The target, a polymer-forming cytoskeletal protein from Caudoviricetes: MTSIDSYVQEAGTIDDNVNVVDGGSLVLGGMITGTLVVHQGGNATVNGMVSHLHVLSGGSAELAGTCTGTVTNEGNLRVVGVVSGSLTTAEGAHTSIAAGAIVDGRRH

The starting design, a 90-residue minibinder: NKEEEEFIKELIEIVLLMEKGMFETQGLNPKQRRFFAKEVVRLALYPDKVSVDEVVKKVAKETGLSKKTVRRQVEGMKKAAVKIIKKMLQ

Predicted starting complex, target first:
Amino acid sequence: MTSIDSYVQEAGTIDDNVNVVDGGSLVLGGMITGTLVVHQGGNATVNGMVSHLHVLSGGSAELAGTCTGTVTNEGNLRVVGVVSGSLTTAEGAHTSIAAGAIVDGRRH
Amino acid sequence: NKEEEEFIKELIEIVLLMEKGMFETQGLNPKQRRFFAKEVVRLALYPDKVSVDEVVKKVAKETGLSKKTVRRQVEGMKKAAVKIIKKMLQ
Repeated sequence: MTSIDSYVQEAGTIDDNVNVVDGGSLVLGGMITGTLVVHQGGNATVNGMVSHLHVLSGGSAELAGTCTGTVTNEGNLRVVGVVSGSLTTAEGAHTSIAAGAIVDGRRH
Repeated sequence: NKEEEEFIKELIEIVLLMEKGMFETQGLNPKQRRFFAKEVVRLALYPDKVSVDEVVKKVAKETGLSKKTVRRQVEGMKKAAVKIIKKMLQ
């Protein structure tokens, strides 16, 4: 399990689940083969690929690349790229979907 | 037929979108990006005739990326593309 608590740019592959915790900021150009979890106070910009994305309450993420599995949003999420699995937004959470994004097999 | 051609064109555009950020990080030019996308679509549509190993070799040669990097990217993109194809055909 990998935890990020500072500013990290990652262009390679992380063969693990990754947690972006309070104070952490991840810019991912490469790949996370597991689940990316963005905790309260954490921030992630996914330009590459993740298998699953979970944004917790108080977390913030932008998905400009691809999630090959599921996205669960309990915080703040902007989807610009592709969710090939399901996207679920919890009550009180905010998901914005940019024009041209692919979600649920449909271009928005 | 025209319906099949439009379906394949849409899949290529979807793969280009899926990989946009990774392609930018990797510094691929438009010709390399489209070549990569076409190979992924071919693999997703014809898995009995197109092998992952063959695609990885061709894409690595065309892009200059390592085979290890290409393989992970291709495998992820194939998985994503197959799911999207299934939803499009519902």

The site lay across the target's loops, mixing greasy side chains (M31, M49, V82, I102) with small polar ones (T66, T68, S84) and the charged D104 and R107. The binder met it with helix 1, the following loop and helix 4.

All structures and effects described here were computed, and none was measured. Each round altered the running best and was compared with it.

## Round 1: K79H

Binder K79, in helix 4, only grazed target T68. With K79H, predicted affinity was much lower. The complex could not be modelled reliably, and so faint an original contact does not explain why.

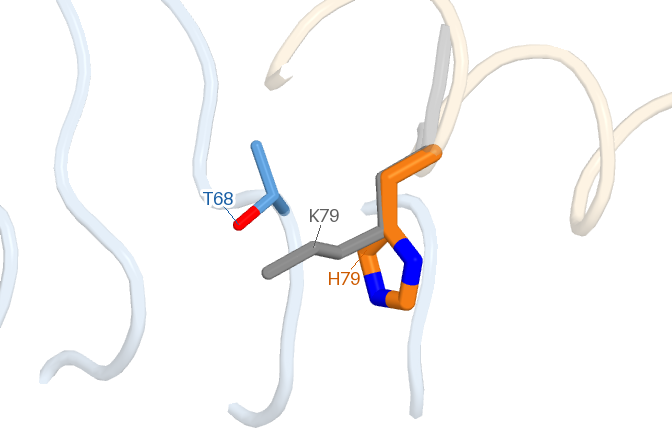
K79H overlaid on the earlier pose near target T68, with the old side chain gray, the new one orange and target residues blue. The close-ups each come from a single predicted structure, whose polar contacts are dashed; the text counts only contacts that most of the models share.

## Round 2: K87H

K87H replaced a helix 4 lysine that hydrogen-bonded to the backbone of target S84 and G85, lay against G105 and formed a salt bridge with D104. Predicted affinity fell sharply, and no trustworthy pose emerged. Shorter and mostly neutral, histidine probably could not supply lysine's reach or charge.

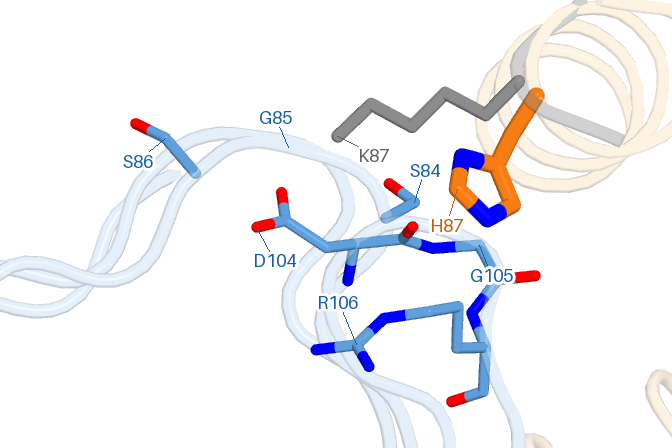
K87H overlaid on the earlier pose, with target S84, G85 and D104.

## Round 3: L17K

Binder L17, in helix 1, rested against target V82 and I102. L17K gave higher predicted affinity and became the running best. Lysine kept those contacts, added target G81 and A101, and hydrogen-bonded to the backbone of V80 and G100. Its carbon stem apparently stood in for leucine while its tip reached backbone oxygens.

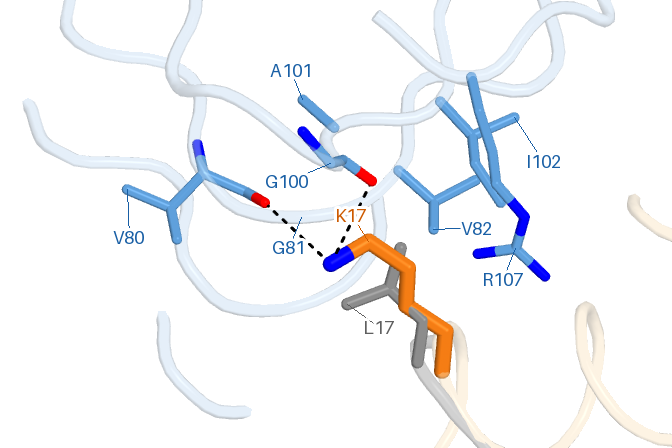
L17K beside target V80, V82, G100 and I102.

## Round 4: E19R

E19R reversed the charge of a helix 1 residue that just brushed target M49. Predicted affinity was far lower, with no dependable placement of the binder. The contacts offer no clear cause.

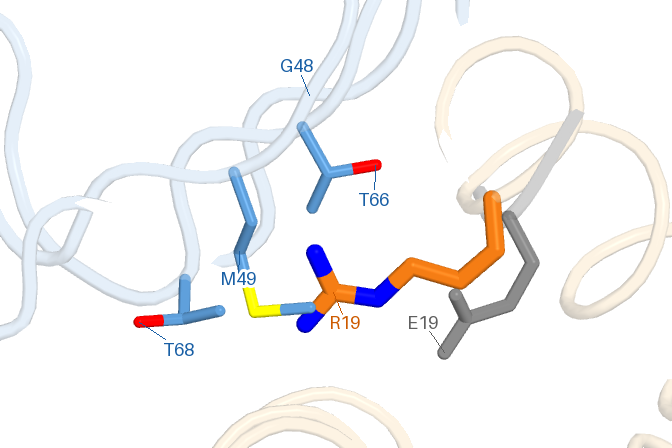
E19R overlaid on the earlier pose, near target M49.

## Round 5: F23T

Binder F23, in the loop, had no consistent contact with the target. After F23T, predicted affinity was much higher, making this the running best.

Threonine nestled against target A11 and G29 and hydrogen-bonded to G29's backbone, including through its own backbone. Binder M88 also gained contact with target G105, while binder T25 and M18 lost hydrogen bonds. A small polar residue likely let the loop approach the target's exposed main chain.

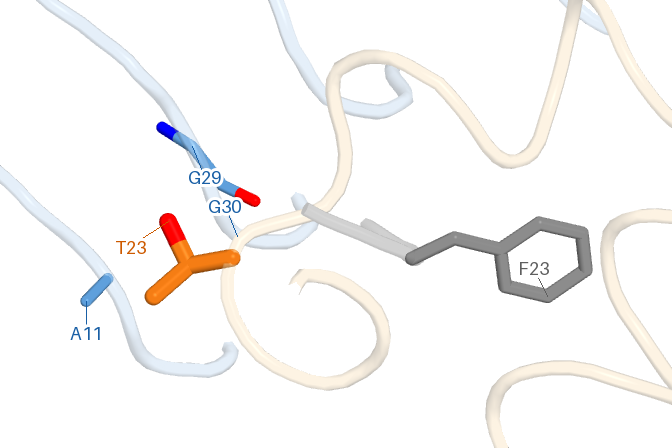
F23T with target A11 and G29, the old binder overlaid on the new pose.

## Round 6: Q73H, K79I, K83N, I84T

These swaps all fell in helix 4. Binder Q73 skimmed target M31, K79 now leaned on target T68, and K83 hydrogen-bonded to T68's backbone. Binder K83 and I84 both touched target S84. Predicted affinity was higher, and all four were carried into the running best.

Binder H73 settled against target M31, N83 preserved the lysine's contacts, and I79 hardly reached T68. Binder T84 and the backbone of A80 hydrogen-bonded to target S84, and binder I14 met target V82. Better polar pairing around the serine may have helped, but no swap can be credited alone.

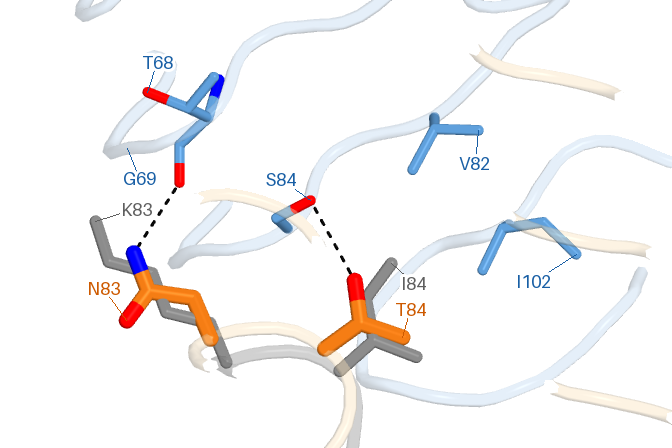
K83N and I84T beside target T68 and S84.

## Round 7: K17H, E24P, T84V, Q90Y

Binder K17 was hydrogen-bonded to target V80's backbone, and binder T84 to target S84. Among loop residues, E24 grazed target A11 and Q90 had no lasting partner. Together, the swaps left predicted affinity much lower.

Binder H17 still made backbone hydrogen bonds but lost target V82, and neither P24 nor Y90 engaged. Binder V84, lacking a hydroxyl, merely touched target S84, and A80's bond to that serine vanished too. Any of these changes could have contributed.

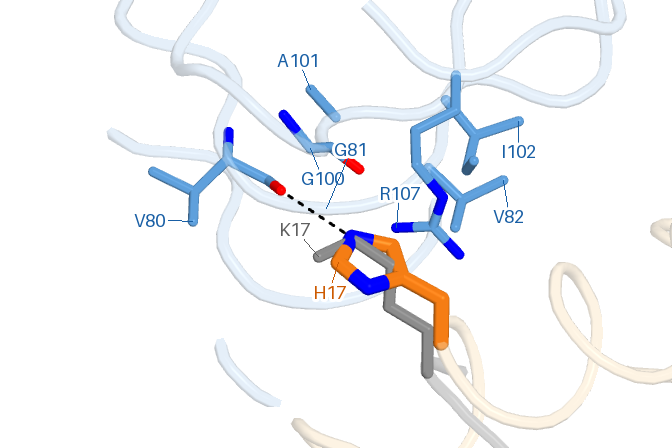
K17H with target V80, V82, G100 and I102.

## Round 8: G21Q

Binder G21, in the loop, lightly touched target G29, N47 and G48. Predicted affinity was lower with G21Q. Glutamine reached target N47, but binder M22 lost target M49, T23 lost A11, and I14 lost V82. Adding a side chain seemingly displaced the neighbors.

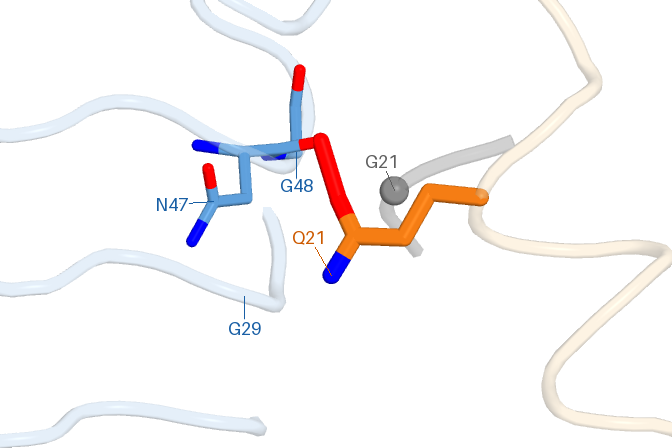
G21Q near target G29, N47 and G48.

## Round 9: E10Q

E10Q neutralized the helix 1 glutamate that formed a salt bridge with target R107. Predicted affinity was essentially unchanged, so the running best kept E10. Glutamine found no stable partner, suggesting the bridge contributed little, as is common where water competes.

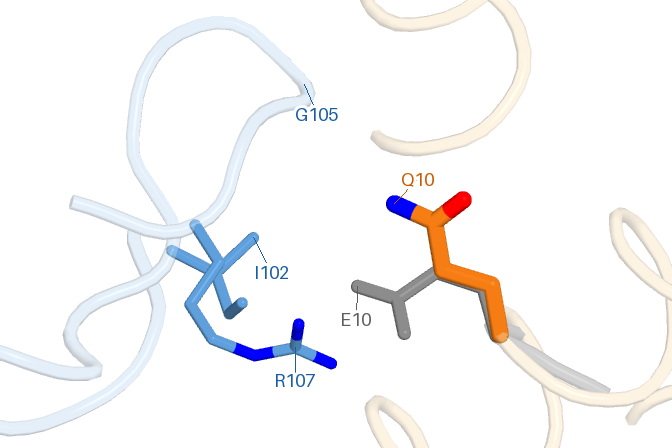
E10Q near target R107.

## Round 10: M22Y

Binder M22, in the loop, lay against target M49. M22Y brought much lower predicted affinity. Tyrosine made no sustained contact, and neighboring T23 lost target A11 and its backbone-to-backbone bond with G29. The stiff ring probably unsettled a loop that flexible methionine suited.

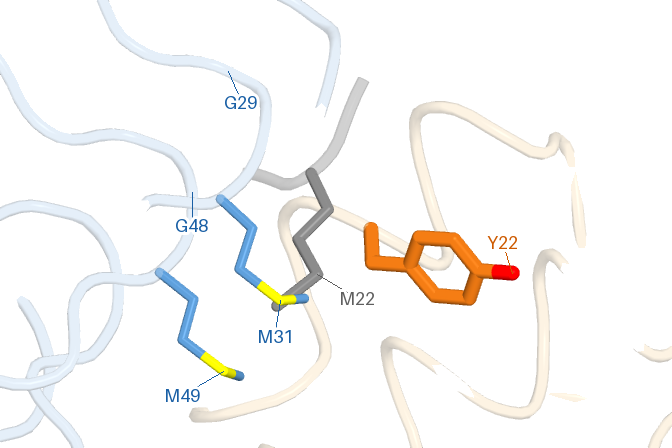
M22Y with target G29, M31 and M49.

## Round 11: G76E

In helix 4, binder G76 made only glancing contact with target M49 and T68. Predicted affinity came out lower for G76E, although glutamate touched target M31 and M49 and hydrogen-bonded to S51. Placing a charge among methionines may have cost more than the bond repaid.

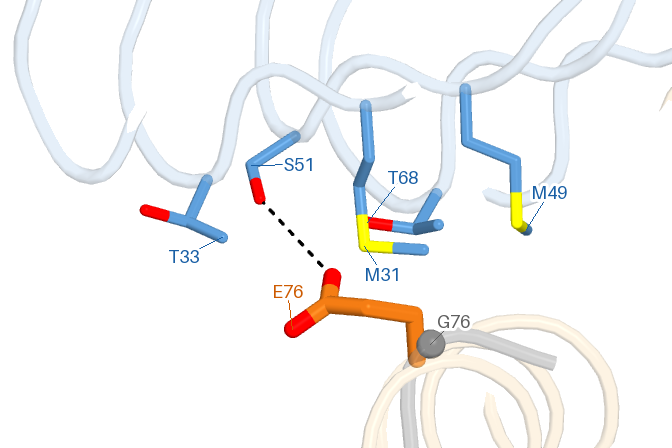
G76E with target M31, M49 and S51.

## Round 12: E10Q, E13Q, M22Y, I79H

Binder E10 paired with target R107, which E13 just brushed. Binder M22 rested on target M49, and I79 skimmed target T68. The combination had far lower predicted affinity.

Neither glutamine engaged, and H79 stayed peripheral. Binder Y22 moved to target G30 and M31, while T25 took over from T23 at target A11 and G29. Since M22Y alone also dislodged T23, it is a plausible contributor.

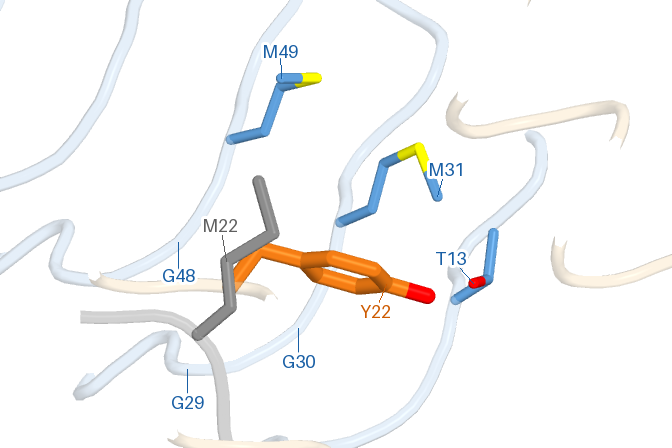
M22Y with target G30, M31 and M49.

## Round 13: M88H

M88H altered a helix 4 residue that sat against target G105. Predicted affinity dropped steeply. Histidine scarcely reached the glycine, and hydrogen bonds from binder T84 to target S84 and binder K87 to target S86 disappeared, though K87 gained one to G85. Methionine's length likely helped seat this end of the helix.

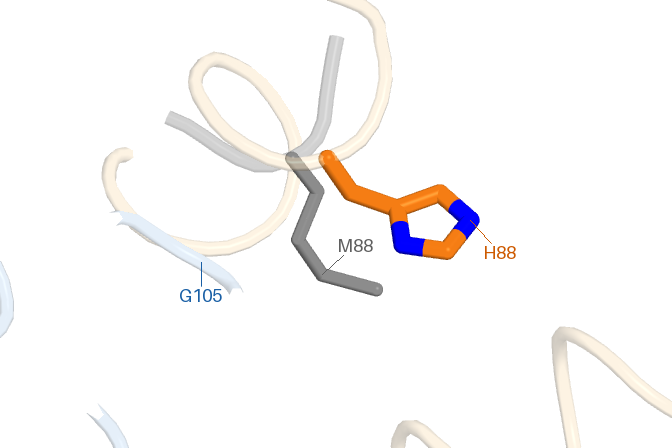
M88H beside target G105.

## Round 14: K17R, I79P, A80G, N83W

Binder K17 contacted target V80, G81, V82 and I102. Binder I79 grazed target T68, while A80 and N83 each engaged both T68 and S84. Predicted affinity was much lower, and the pose was uncertain. Proline and glycine tend to destabilize helices, and tryptophan is far bulkier than asparagine, but the effects cannot be separated.

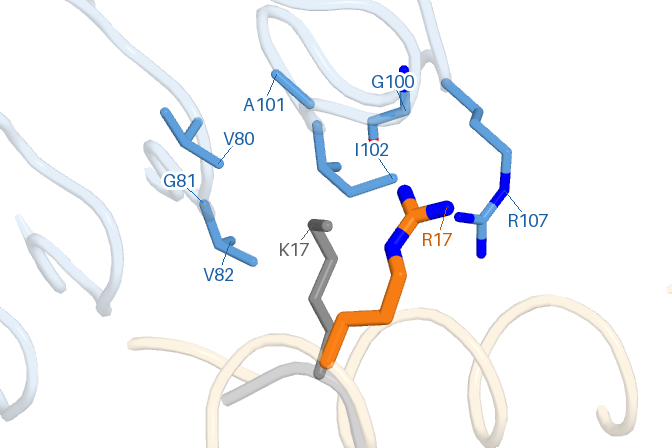
K17R overlaid on the earlier pose, with target V80, V82 and I102.

## Round 15: K17L

K17L restored the original leucine in place of the lysine bonded to target V80's backbone. Predicted affinity stayed about level, and the running best retained K17. Leucine lost the bond but still covered target V82 and I102. Lysine's earlier advantage therefore seemed to depend on context, perhaps fading once binder positions elsewhere had changed.

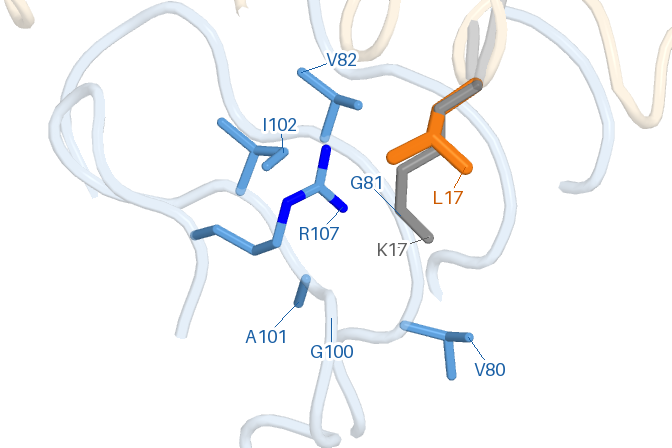
K17L beside target V80, V82 and I102.

## Round 16: G21R

G21R put arginine at the loop glycine that skimmed target G29, N47 and G48. The result was lower predicted affinity. Arginine hydrogen-bonded to target N47, but binder I14 lost target V82, just as with glutamine. Glycine's small size or backbone freedom probably mattered more than reaching N47.

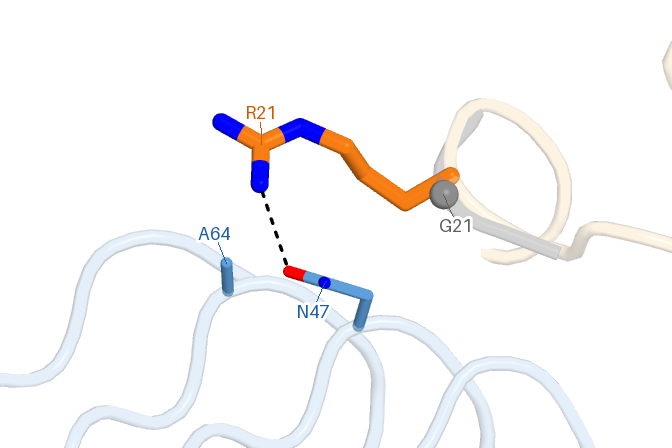
G21R near target N47 and A64.

## Round 17: M18Y

Binder M18, in helix 1, fitted against target T66 and V82. With M18Y, predicted affinity was far lower and the binder had no convincing placement. The space may accommodate a flexible chain but not a broad ring.

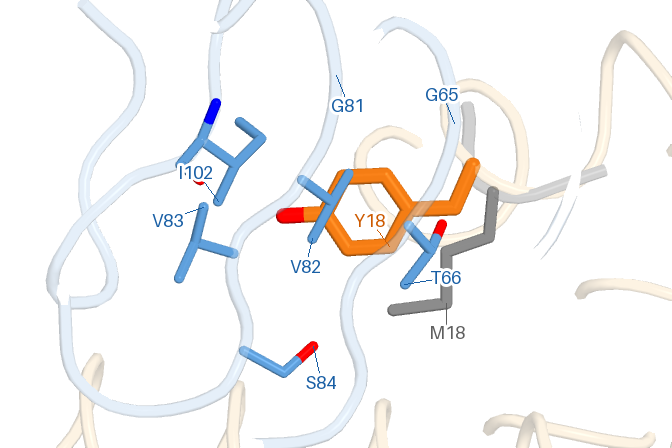
M18Y overlaid on the earlier pose, with target T66 and V82.

## Round 18: E13R

Binder E13, in helix 1, made only a passing contact with target R107. E13R left predicted affinity much lower. The new arginine sat close to R107, and binder I14 and T23 lost target V82 and A11, respectively. Repulsion between the positive charges likely shifted the binder.

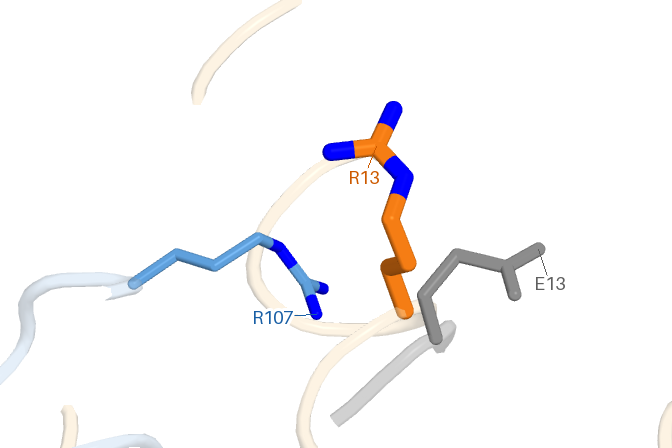
E13R near target R107.

## Round 19: G21Q, E24Y, R72V, M88N

Binder G21 brushed target G29, N47 and G48, and binder E24 grazed target A11. In helix 4, R72 lay across target T13 and M31, and M88 against G105. Predicted affinity was much lower, with no reliable pose. G21Q had already hurt alone, and shortening R72 and M88 may have compounded the loss.

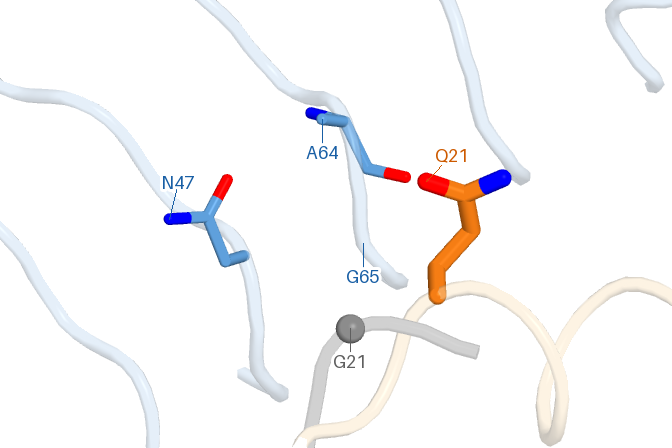
G21Q near target N47, A64 and G65.

## What this target wants

The best design combined L17K, F23T, Q73H, K79I, K83N and I84T, with a confidently modelled interface and far higher predicted affinity than the start: NKEEEEFIKELIEIVLKMEKGMTETQGLNPKQRRFFAKEVVRLALYPDKVSVDEVVKKVAKETGLSKKTVRRHVEGMKIAAVNTIKKMLQ

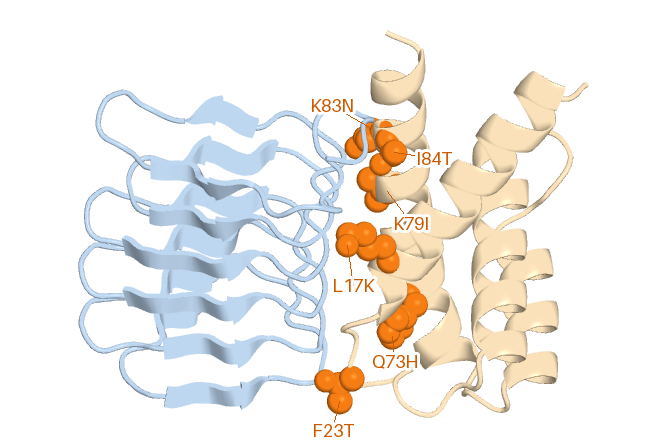
The final complex, with the target pale blue, the binder pale orange and changed side chains as orange spheres.

In helix 1, the predictions favor greasy surface over target T66, V82 and I102, supplied by binder I14, M18 and either lysine or leucine at 17. In the loop, they favor glycine at 21, methionine at 22 against target M49, and above all a small polar threonine at 23, bonded to target G29's backbone.

In helix 4, the favored arrangement sets binder R72 and H73 against target M31, and small A80 with polar N83 and T84 around target T68 and S84, though these were only tested in groups. Long side chains, binder K87 and M88, suit the stretch by target D104 and G105.

The predictions argue against tyrosine at binder 18 or 22, histidine at 79, 87 or 88, arginine at 13 or 19, and glutamate at 76. An extra hydrogen bond did not guarantee higher predicted affinity, so a new side chain is best judged together with what its neighbors keep.